User: An isoleucine sits in a loop of my target, with side chains from an antibody Fv gathered around it. The target is a histidine kinase/HSP90-like ATPase domain-containing protein from Pedobacter.

Target sequence: MTTIKNIHPLSAVVLFDLLKREFPDYINTKLDAMLNIDFVHVYNEINVLFPDIIAGTALTISVSDQEITITDNGPDNDFKTALLEEHLTNFIQMKAG

Starting Fv: VH: EVQLVESGGGLVQPGGSLRLSCAASGFTLSYYAIHWVRQAPGKGLEWVGLIYTQLQYIIYDPKFQDRATISADNSKNTAYLQMNSLRAEDTAVYYCARIDTLSLEYWGQGTLVTVSS VL: DIQMTQSPSSLSASVGDRVTITCRASRDISFFLNWYQQKPGKAPKVLIYYASNLQEGVPSRFSGSGSGTDYTLTISSLQPEDFATYYCLQSNSYPFTFGQGTKVEIK

Computed backbone of the complex, before any changes:
């Protein structure tokens, strides 16, 4: 679990739109890959999905006025979600701060 | 146009082997997981496994893992399912499928494998 | 492995009837539940994804609901073309697992 100060602040709605527009290209450039990435927005949470490589919800983003929290929902010992969390964290820090 | 076409089915004796092909067109196969699903005559659907070639990632349902091999040839845009030690209960239509959004949306027409003496 | 228990295994109904098909997962699948229709000799066709989202091109008489372990497909007014077998699929965990299917026959 990673916690980021929400300096801007970003609402869940605004962050969801930003992630859909920009995060797939961002992470695919970092990984030199063509991953399919989907997002589901429910209230103050955003579920990040990688349907070709991870079953279910890979990462959950919780948004409040003060902080943004990223939770790894991957199976135990799934190193892919730790790497994806790192890049998601870096992306959000660039946008929220 | 996204299309998947299975081939390689036919009649095989018990104990034999067969390799099925899943030819993809309208998309780059290596960018998606390709799933294999089978259906015995008059029976339900059964997930066999998947391949995602960008990460050399292959997952099987454990009940097939000892005698199934999923592979792909990206230069031919084709995935393969090799079945060994075939039994009568392996008689089925075999499909390949790809996810769109959150569901297995694109399916091939299927190829029939019949295992009998 | 997550077991999917689908019921009923078959049903007969008249045109215009409301039909309900259920799937129960052996553990929480967090809305990762799809519904498929299959007609004889054809590949399955997705109707509903992520428990409740209607696939593009699917008639609005089809709907999905549920959460946790219990999910439902509803056909609000059965039509003659709805004669088919219906399957649920969980995609929350590998291996993906299907329900056993429900054959819907038109009276």
């Amino acid at each position: 679990m990673t916690t980021i100060k929400n300096i801007h602040p970003l609402s869940a709605v605004v962050l969801f739109d930003l992630l859909k527009r920009e995060f797939p290209d961002y992470i695919n450039t970092k990984l030199d890959a063509m991953l399919n990435i989907d997002f589901v927005h429910v209230y103050n949470e955003i579920n990040v999905l990688f349907p070709d490589i991870i079953a279910g919800t890979a990462l959950t983003i919780s948004v409040s006025d003060q902080e943004i929290t990223i939770t790894d929902n991957g199976p135990d010992n799934d190193f892919k979600t730790a790497l994806l969390e790192e890049h998601l964290t870096n992306f959000i820090q660039m946008k929220a701060g | 146009e996204v299309q998947l076409v299975e081939s390689g089915g036919g009649l095989v004796q018990p104990g034999g082997s067969l390799r099925l092909s899943c030819a993809a067109s309208g998309f780059t196969l290596s960018y998606y997981a390709i799933h294999w699903v089978r259906q015995a005559p008059g029976k339900g659907l059964e997930w066999v496994g998947l391949i995602y070639t960008q990460l050399q990632y292959i997952i099987y349902d454990p009940k097939f893992q000892d005698r199934a091999t999923i592979s792909a040839d990206n230069s031919k845009n084709t995935a393969y399912l090799q079945m060994n030690s075939l039994r009568a209960e392996d008689t089925a239509v075999y499909y390949c499928a790809r996810i769109d959004t959150l569901s297995l949306e694109y399916w091939g027409q299927g190829t029939l494998v019949t295992v009998s003496s | 492995d997550i077991q999917m228990t689908q019921s009923p295994s078959s049903l007969s109904a008249s045109v215009g009837d409301r039909v309900t098909i259920t799937c129960r997962a052996s553990r929480d699948i967090s809305f990762f539940l799809n519904w498929y229709q299959q007609k004889p000799g054809k590949a399955p066709k997705v109707l509903i994804y992520y428990a409740s989202n209607l696939q593009e091109g699917v008639p609005s008489r089809f709907s999905g609901s549920g959460s946790g372990t219990d999910y439902t497909l509803t056909i609000s007014s059965l039509q003659p073309e709805d004669f088919a077998t219906y399957y649920c699929l969980q995609s929350n965990s590998y291996p993906f697992t299907f329900g056993q299917g429900t054959k819907v026959e038109i009276k």

How do they meet?

Reply: The structures and binding effects here all come from computation, with nothing measured in the lab. Numbering is sequential along each chain; binder residues carry VH or VL, and unprefixed residues belong to the target.

Your isoleucine is I53, which touches VH Y52, VH L55 and VH Y57 in CDR-H2. CDR-H1 meets M34, N36 and D52, while CDR-H3 covers L49 and P51. VL lies against V40, L49 and the loop from A55 to T57. Each round is compared with the parent sequence, the best design so far.

User: Is VH Y32P with VH Y52I expected to be affinity-enhancing or affinity-reducing?

Reply: It is expected to be strongly reducing. In the parent sequence, VH Y32 rests on N36, and VH Y52 on L35, D52 and I53. The variant cannot be placed reliably, so its contacts are unknown. Losing either ring could matter, as could proline's constraint on the backbone.

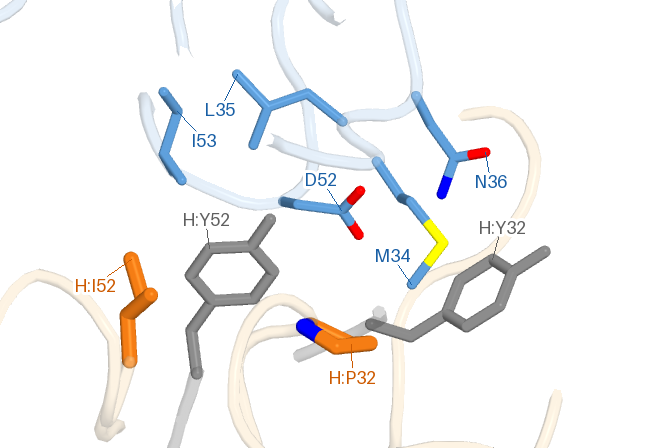
VH Y52I and VH Y32P near M34, L35, N36, D52 and I53, with old side chains gray, new ones orange and target residues blue. These views use one predicted model apiece and draw its polar contacts as dashes; the text follows the consensus of the predictions, so the two can differ.

User: Explain what VH Y57Q with VL F96Y does to binding.

Reply: It enhances predicted binding, and both mutations join the parent sequence. Where VH Y57 leans on I53, glutamine hydrogen-bonds to the I53 backbone and to K80. VL F96 in CDR-L3 only grazes A55, and tyrosine similarly grazes P51 and A55. VH L102 also gains contact with P51. The new hydrogen bonds are a plausible cause, though neither mutation is tested alone.

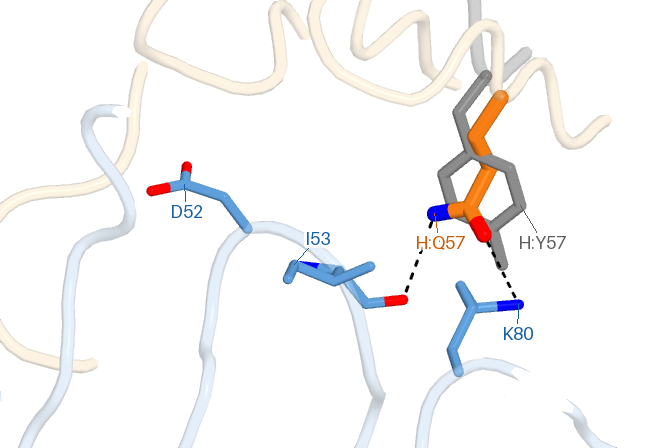
VH Y57Q beside D52, I53 and K80.

User: Can VH L102F with VL Y94D be regarded as beneficial for engaging the target?

Reply: No, it is predicted to be highly detrimental. VH L102 lies against D38, L49 and P51, and VL Y94 against I54 and A55; no dependable pose emerges for their replacements. Phenylalanine may crowd the target's strands, while aspartate would bring a charge to a nonpolar patch.

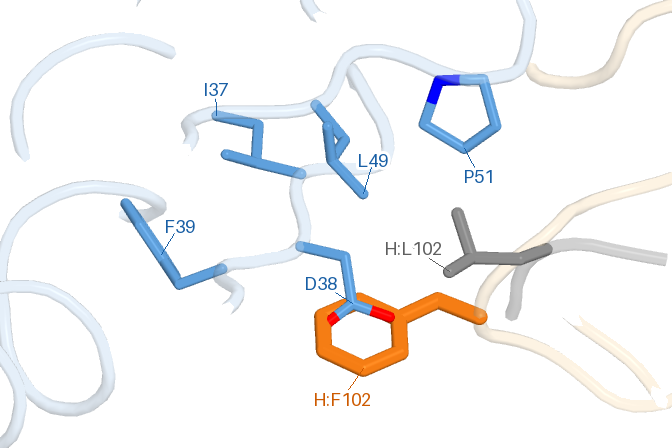
VH L102F overlaid on the parent pose, near D38, L49 and P51.

User: Should VH I99F with VL Y94V raise or lower affinity?

Reply: It is expected to lower it sharply. VH I99 in CDR-H3 sits on P51, and VL Y94 covers I54 and A55. The variant's placement is uncertain, so I can only suggest that phenylalanine is too bulky or valine too short.

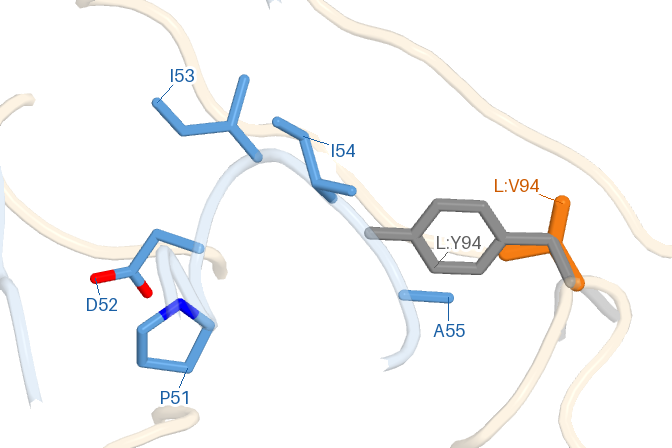
VL Y94V overlaid on the parent pose, along the target loop from P51 to A55.

User: What does VH Q54F with VH I99L do to binding?

Reply: It impairs modelled binding. VH Q54 touches M34 and hydrogen-bonds to its backbone, whereas phenylalanine rests on A33. VH L99 keeps the P51 contact and adds D52, and VH Q57 settles against I53. The added packing may fail to repay the lost hydrogen bond, but either mutation could be responsible.

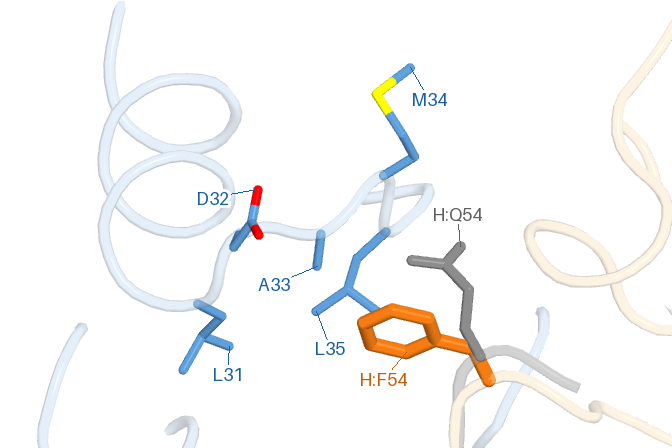
VH Q54F beside the target stretch from L31 to L35.

User: Can VH L55F be considered beneficial?

Reply: Yes, it is predicted to be beneficial, and it is carried forward. Leucine at this CDR-H2 position reaches only I53, while phenylalanine spans L35, I53 and K80. The broader ring probably covers more of the nonpolar surface, to which lysine's hydrocarbon stem can contribute. As the sole mutation, it earns the credit.

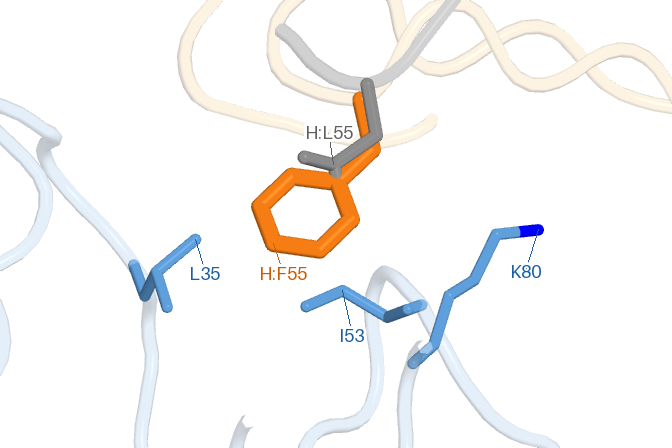
VH L55F with L35, I53 and K80.

User: Is VH Y32G with VH T101H expected to enhance or reduce affinity?

Reply: It is expected to enhance it, and both enter the parent sequence. VH T101 in CDR-H3 merely brushes L49 and P51. Histidine packs against D38 and hydrogen-bonds to it, and also makes a backbone hydrogen bond to N36. VH G32 gives up tyrosine's N36 contact and finds no lasting partner.

The neighbours shift too. VH Y31 gains a hydrogen bond to D32, VH Q54 switches from the backbone of M34 to those of L31 and D32, and VH A33 loses its packing and backbone hydrogen bond with D52. Removing the tyrosine may make room for histidine to reach the acidic D38, so the mutations could be cooperating.

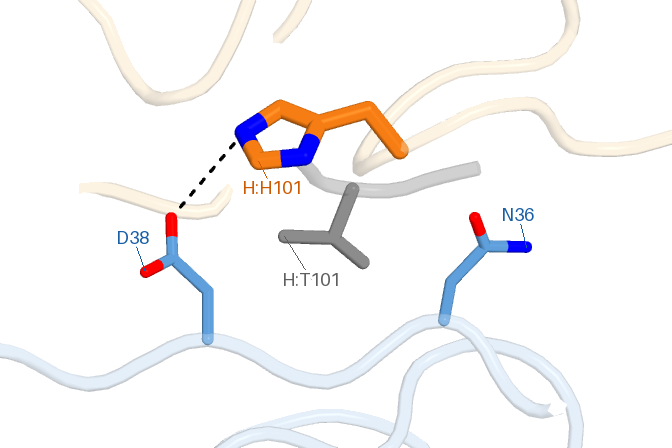
VH T101H near N36 and D38, with the earlier binder overlaid on the new pose.

User: Explain how VH A33G with VH L102F affects binding.

Reply: It greatly impairs predicted binding. The faint contact of VH A33 with D52 disappears with glycine. VH L102 covers L49 and P51, whereas phenylalanine covers D38 and L49, and VH H101 loses its hold on D38. The ring may displace the histidine, although glycine could also loosen CDR-H1.

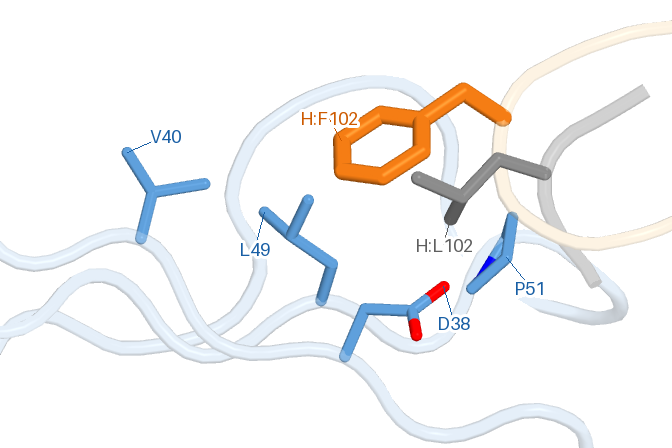
VH L102F among D38, V40, L49 and P51.

User: Does VH Y52L with VH H101T benefit engagement of the target?

Reply: No, it is computed to be very detrimental. VH L52 keeps D52 and I53 but loses the tyrosine's contact with L35. VH T101 gives up the hydrogen bonds to N36 and D38 and only skims P51. VH Q54 also loses its bond to the D32 backbone. New packing, of VH Y31 on target A33 and VH A33 on D52, apparently cannot compensate.

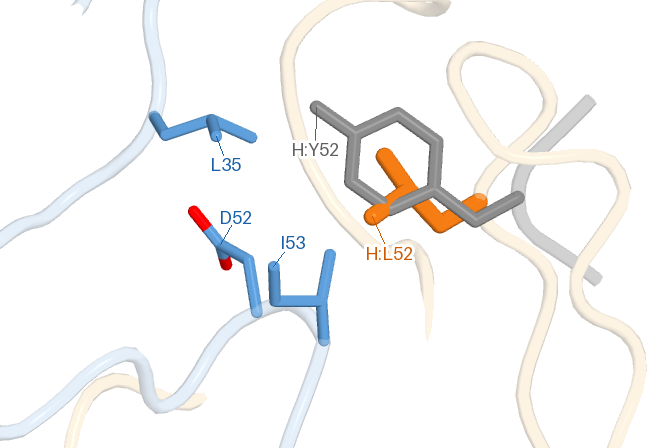
VH Y52L with L35, D52 and I53.

User: Is VH A33Y likely to be affinity-enhancing or affinity-reducing?

Reply: It is expected to be strongly reducing. This CDR-H1 alanine hardly touches D52, and the tyrosine variant has no trustworthy bound arrangement. A residue with little target contact may still have no room to grow.

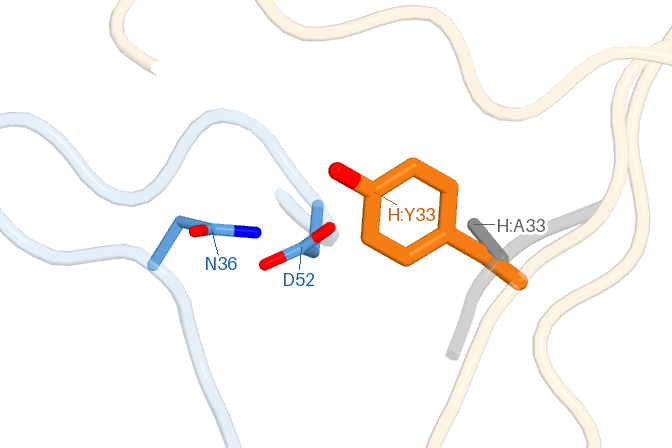
VH A33Y overlaid on the parent pose, near N36 and D52.

User: What happens to binding with VH F55S and VH Q57K?

Reply: It is predicted to be severely impaired. VH F55 covers A33, L35, I53 and K80, while VH Q57 bonds to the I53 backbone and lies against I53 and K80. The variant's contacts cannot be read with confidence. Serine would remove much of the nonpolar cover, and lysine might repel K80.

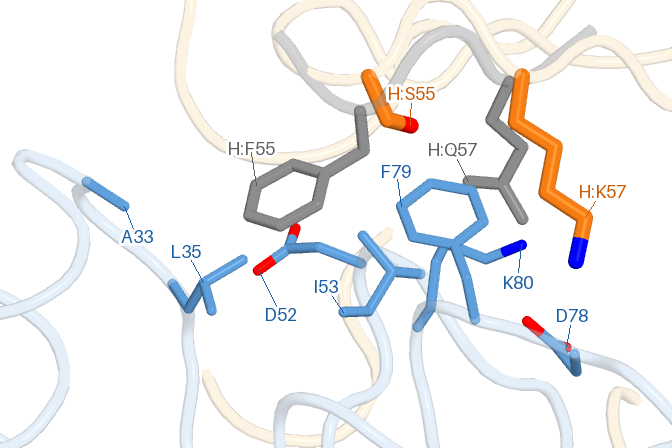
VH F55S and VH Q57K overlaid on the parent pose, near A33, L35, I53 and K80.

User: Can VL S91R with VL Y94K be regarded as beneficial?

Reply: No, the prediction is that it is highly detrimental. In CDR-L3, VL S91 hydrogen-bonds to G56, backbone to backbone, and VL Y94 rests on A55. No reliable complex emerges for the variant. Long, charged side chains may prevent the close approach that the backbone pairing needs.

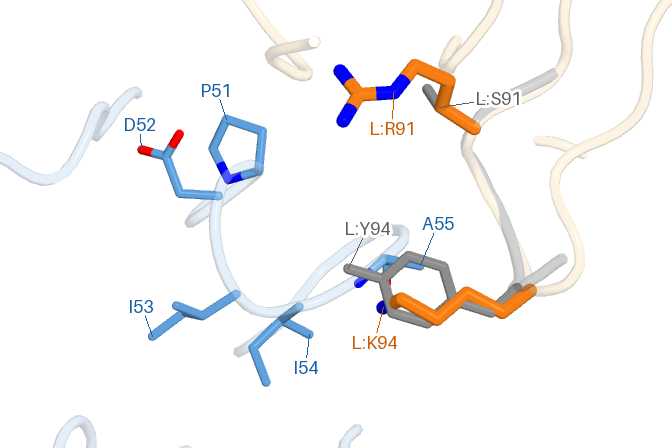
VL S91R and VL Y94K overlaid on the parent pose, beside P51 through A55.

User: Would you expect VH Y31R to enhance or reduce affinity?

Reply: It is expected to do neither, so the parent sequence keeps tyrosine. VH Y31 hydrogen-bonds to D32 and touches M34. Arginine retains M34, packs against D32, bonds to its backbone and forms a salt bridge with it. These contacts do not explain the flat result, though the cost of desolvating and ordering arginine may offset them.

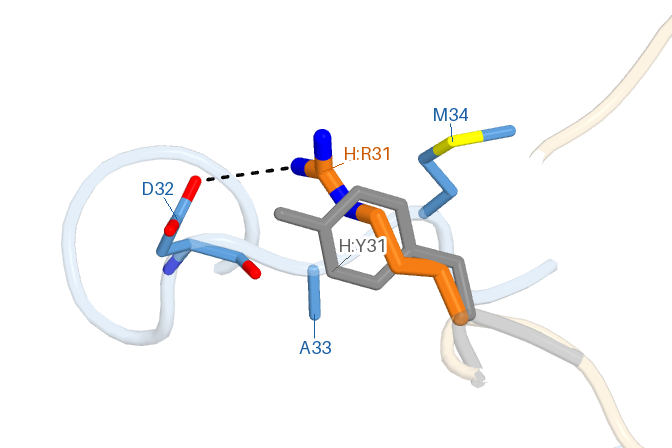
VH Y31R with D32, A33 and M34.

User: Explain what VH Y52L alone does to binding.

Reply: It greatly impairs computed binding. Leucine again holds D52 and I53 but misses L35, and VH Y31 loses its hydrogen bond to D32. Tyrosine seems to supply the reach to bridge the two target loops. Since this mutation is so costly alone, its earlier round with VH H101T cannot tell us what the histidine is worth.

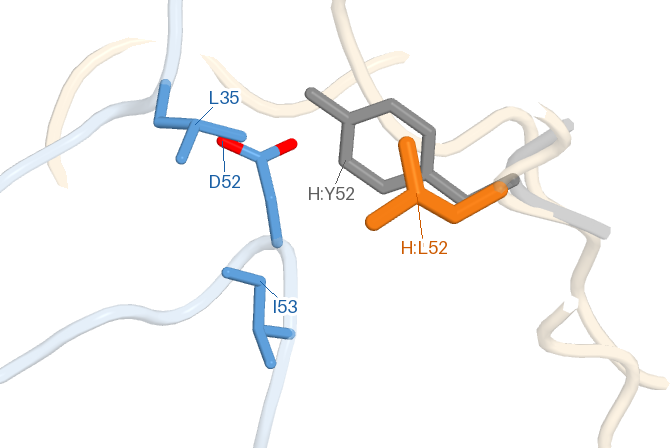
VH Y52L beside L35, D52 and I53.

User: Is VH F55S by itself beneficial for engagement?

Reply: No, it is predicted to be very detrimental. The ring over A33, L35, I53 and K80 is gone, and the serine variant cannot be confidently positioned. Phenylalanine thus ranks above leucine and far above serine, consistent with a need for broad nonpolar cover.

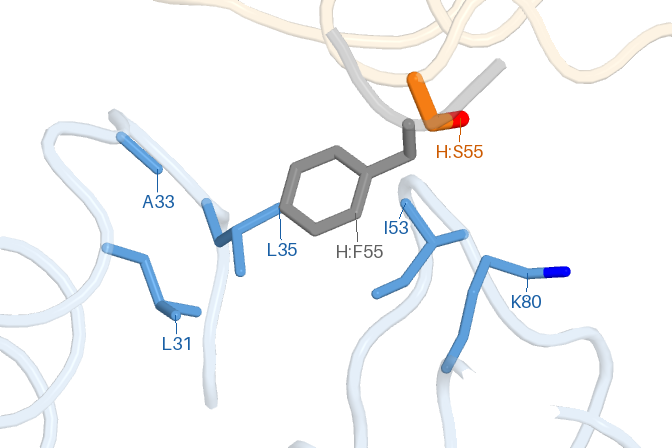
VH F55S overlaid on the parent pose, near L31, A33, L35, I53 and K80.

User: Is VH F55R with VL S91Y expected to raise or lower affinity?

Reply: It is expected to lower it greatly. The parent sequence has VH F55 on the patch around I53 and VL S91 paired with G56, but the variant's pose is unresolved. Arginine would put positive charge near K80, and tyrosine may crowd CDR-L3; their effects cannot be separated.

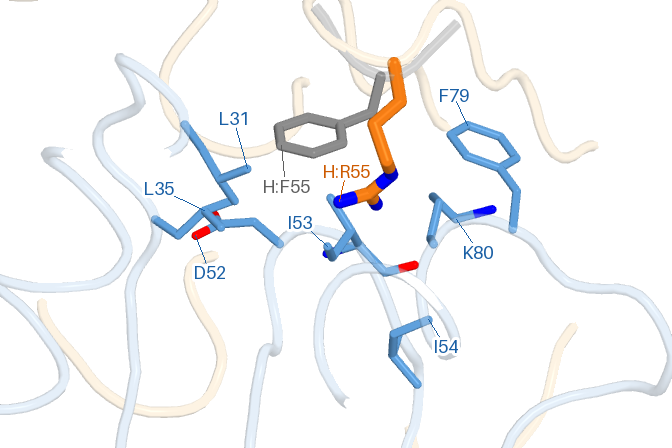
VH F55R overlaid on the parent pose, near L35, I53, F79 and K80.

User: Which design comes out best?

Reply: The one carrying VH Y32G, VH L55F, VH Y57Q, VH T101H and VL F96Y. It is predicted to bind far better than the starting Fv, with a confidently modelled interface.

Its sequence: VH: EVQLVESGGGLVQPGGSLRLSCAASGFTLSYGAIHWVRQAPGKGLEWVGLIYTQFQQIIYDPKFQDRATISADNSKNTAYLQMNSLRAEDTAVYYCARIDHLSLEYWGQGTLVTVSS VL: DIQMTQSPSSLSASVGDRVTITCRASRDISFFLNWYQQKPGKAPKVLIYYASNLQEGVPSRFSGSGSGTDYTLTISSLQPEDFATYYCLQSNSYPYTFGQGTKVEIK

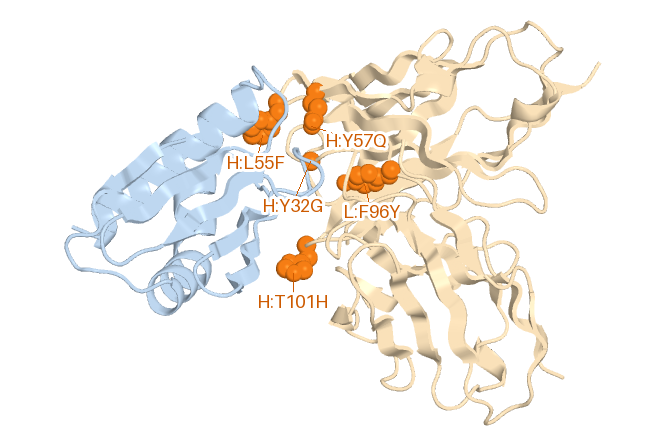
The whole final complex, with the target pale blue, the binder pale orange and side chains that differ from the start as orange spheres.

User: What does this target want from a binder?

Reply: The predictions favor aromatic cover over L35 and I53, from VH Y52 and VH F55, the choices best supported by single mutations. Around that patch they favor hydrogen-bonding side chains: VH Q54 for the L31 and D32 backbone, VH Q57 for the I53 backbone, and VH H101 for D38, accompanied by VH G32. At VH 31, tyrosine and arginine serve about equally.

The favored design also keeps aliphatic VH I99 and VH L102 over P51 and L49, VL Y94 on A55, and a small VL S91, whose backbone joins that of VL N92 in bonding to G56. Support for the polar rim and these retained residues comes only from paired mutations or modelled contacts. VL F32 and VL Y50 add aromatic packing but are never varied.

The predictions argue against shrinking the rings at VH 52 and VH 55 or placing tyrosine at VH 33. More tentatively, they disfavor phenylalanine at VH 54, VH 99 or VH 102, bulk at VL 91, replacement of VL Y94, and positive charge facing K80.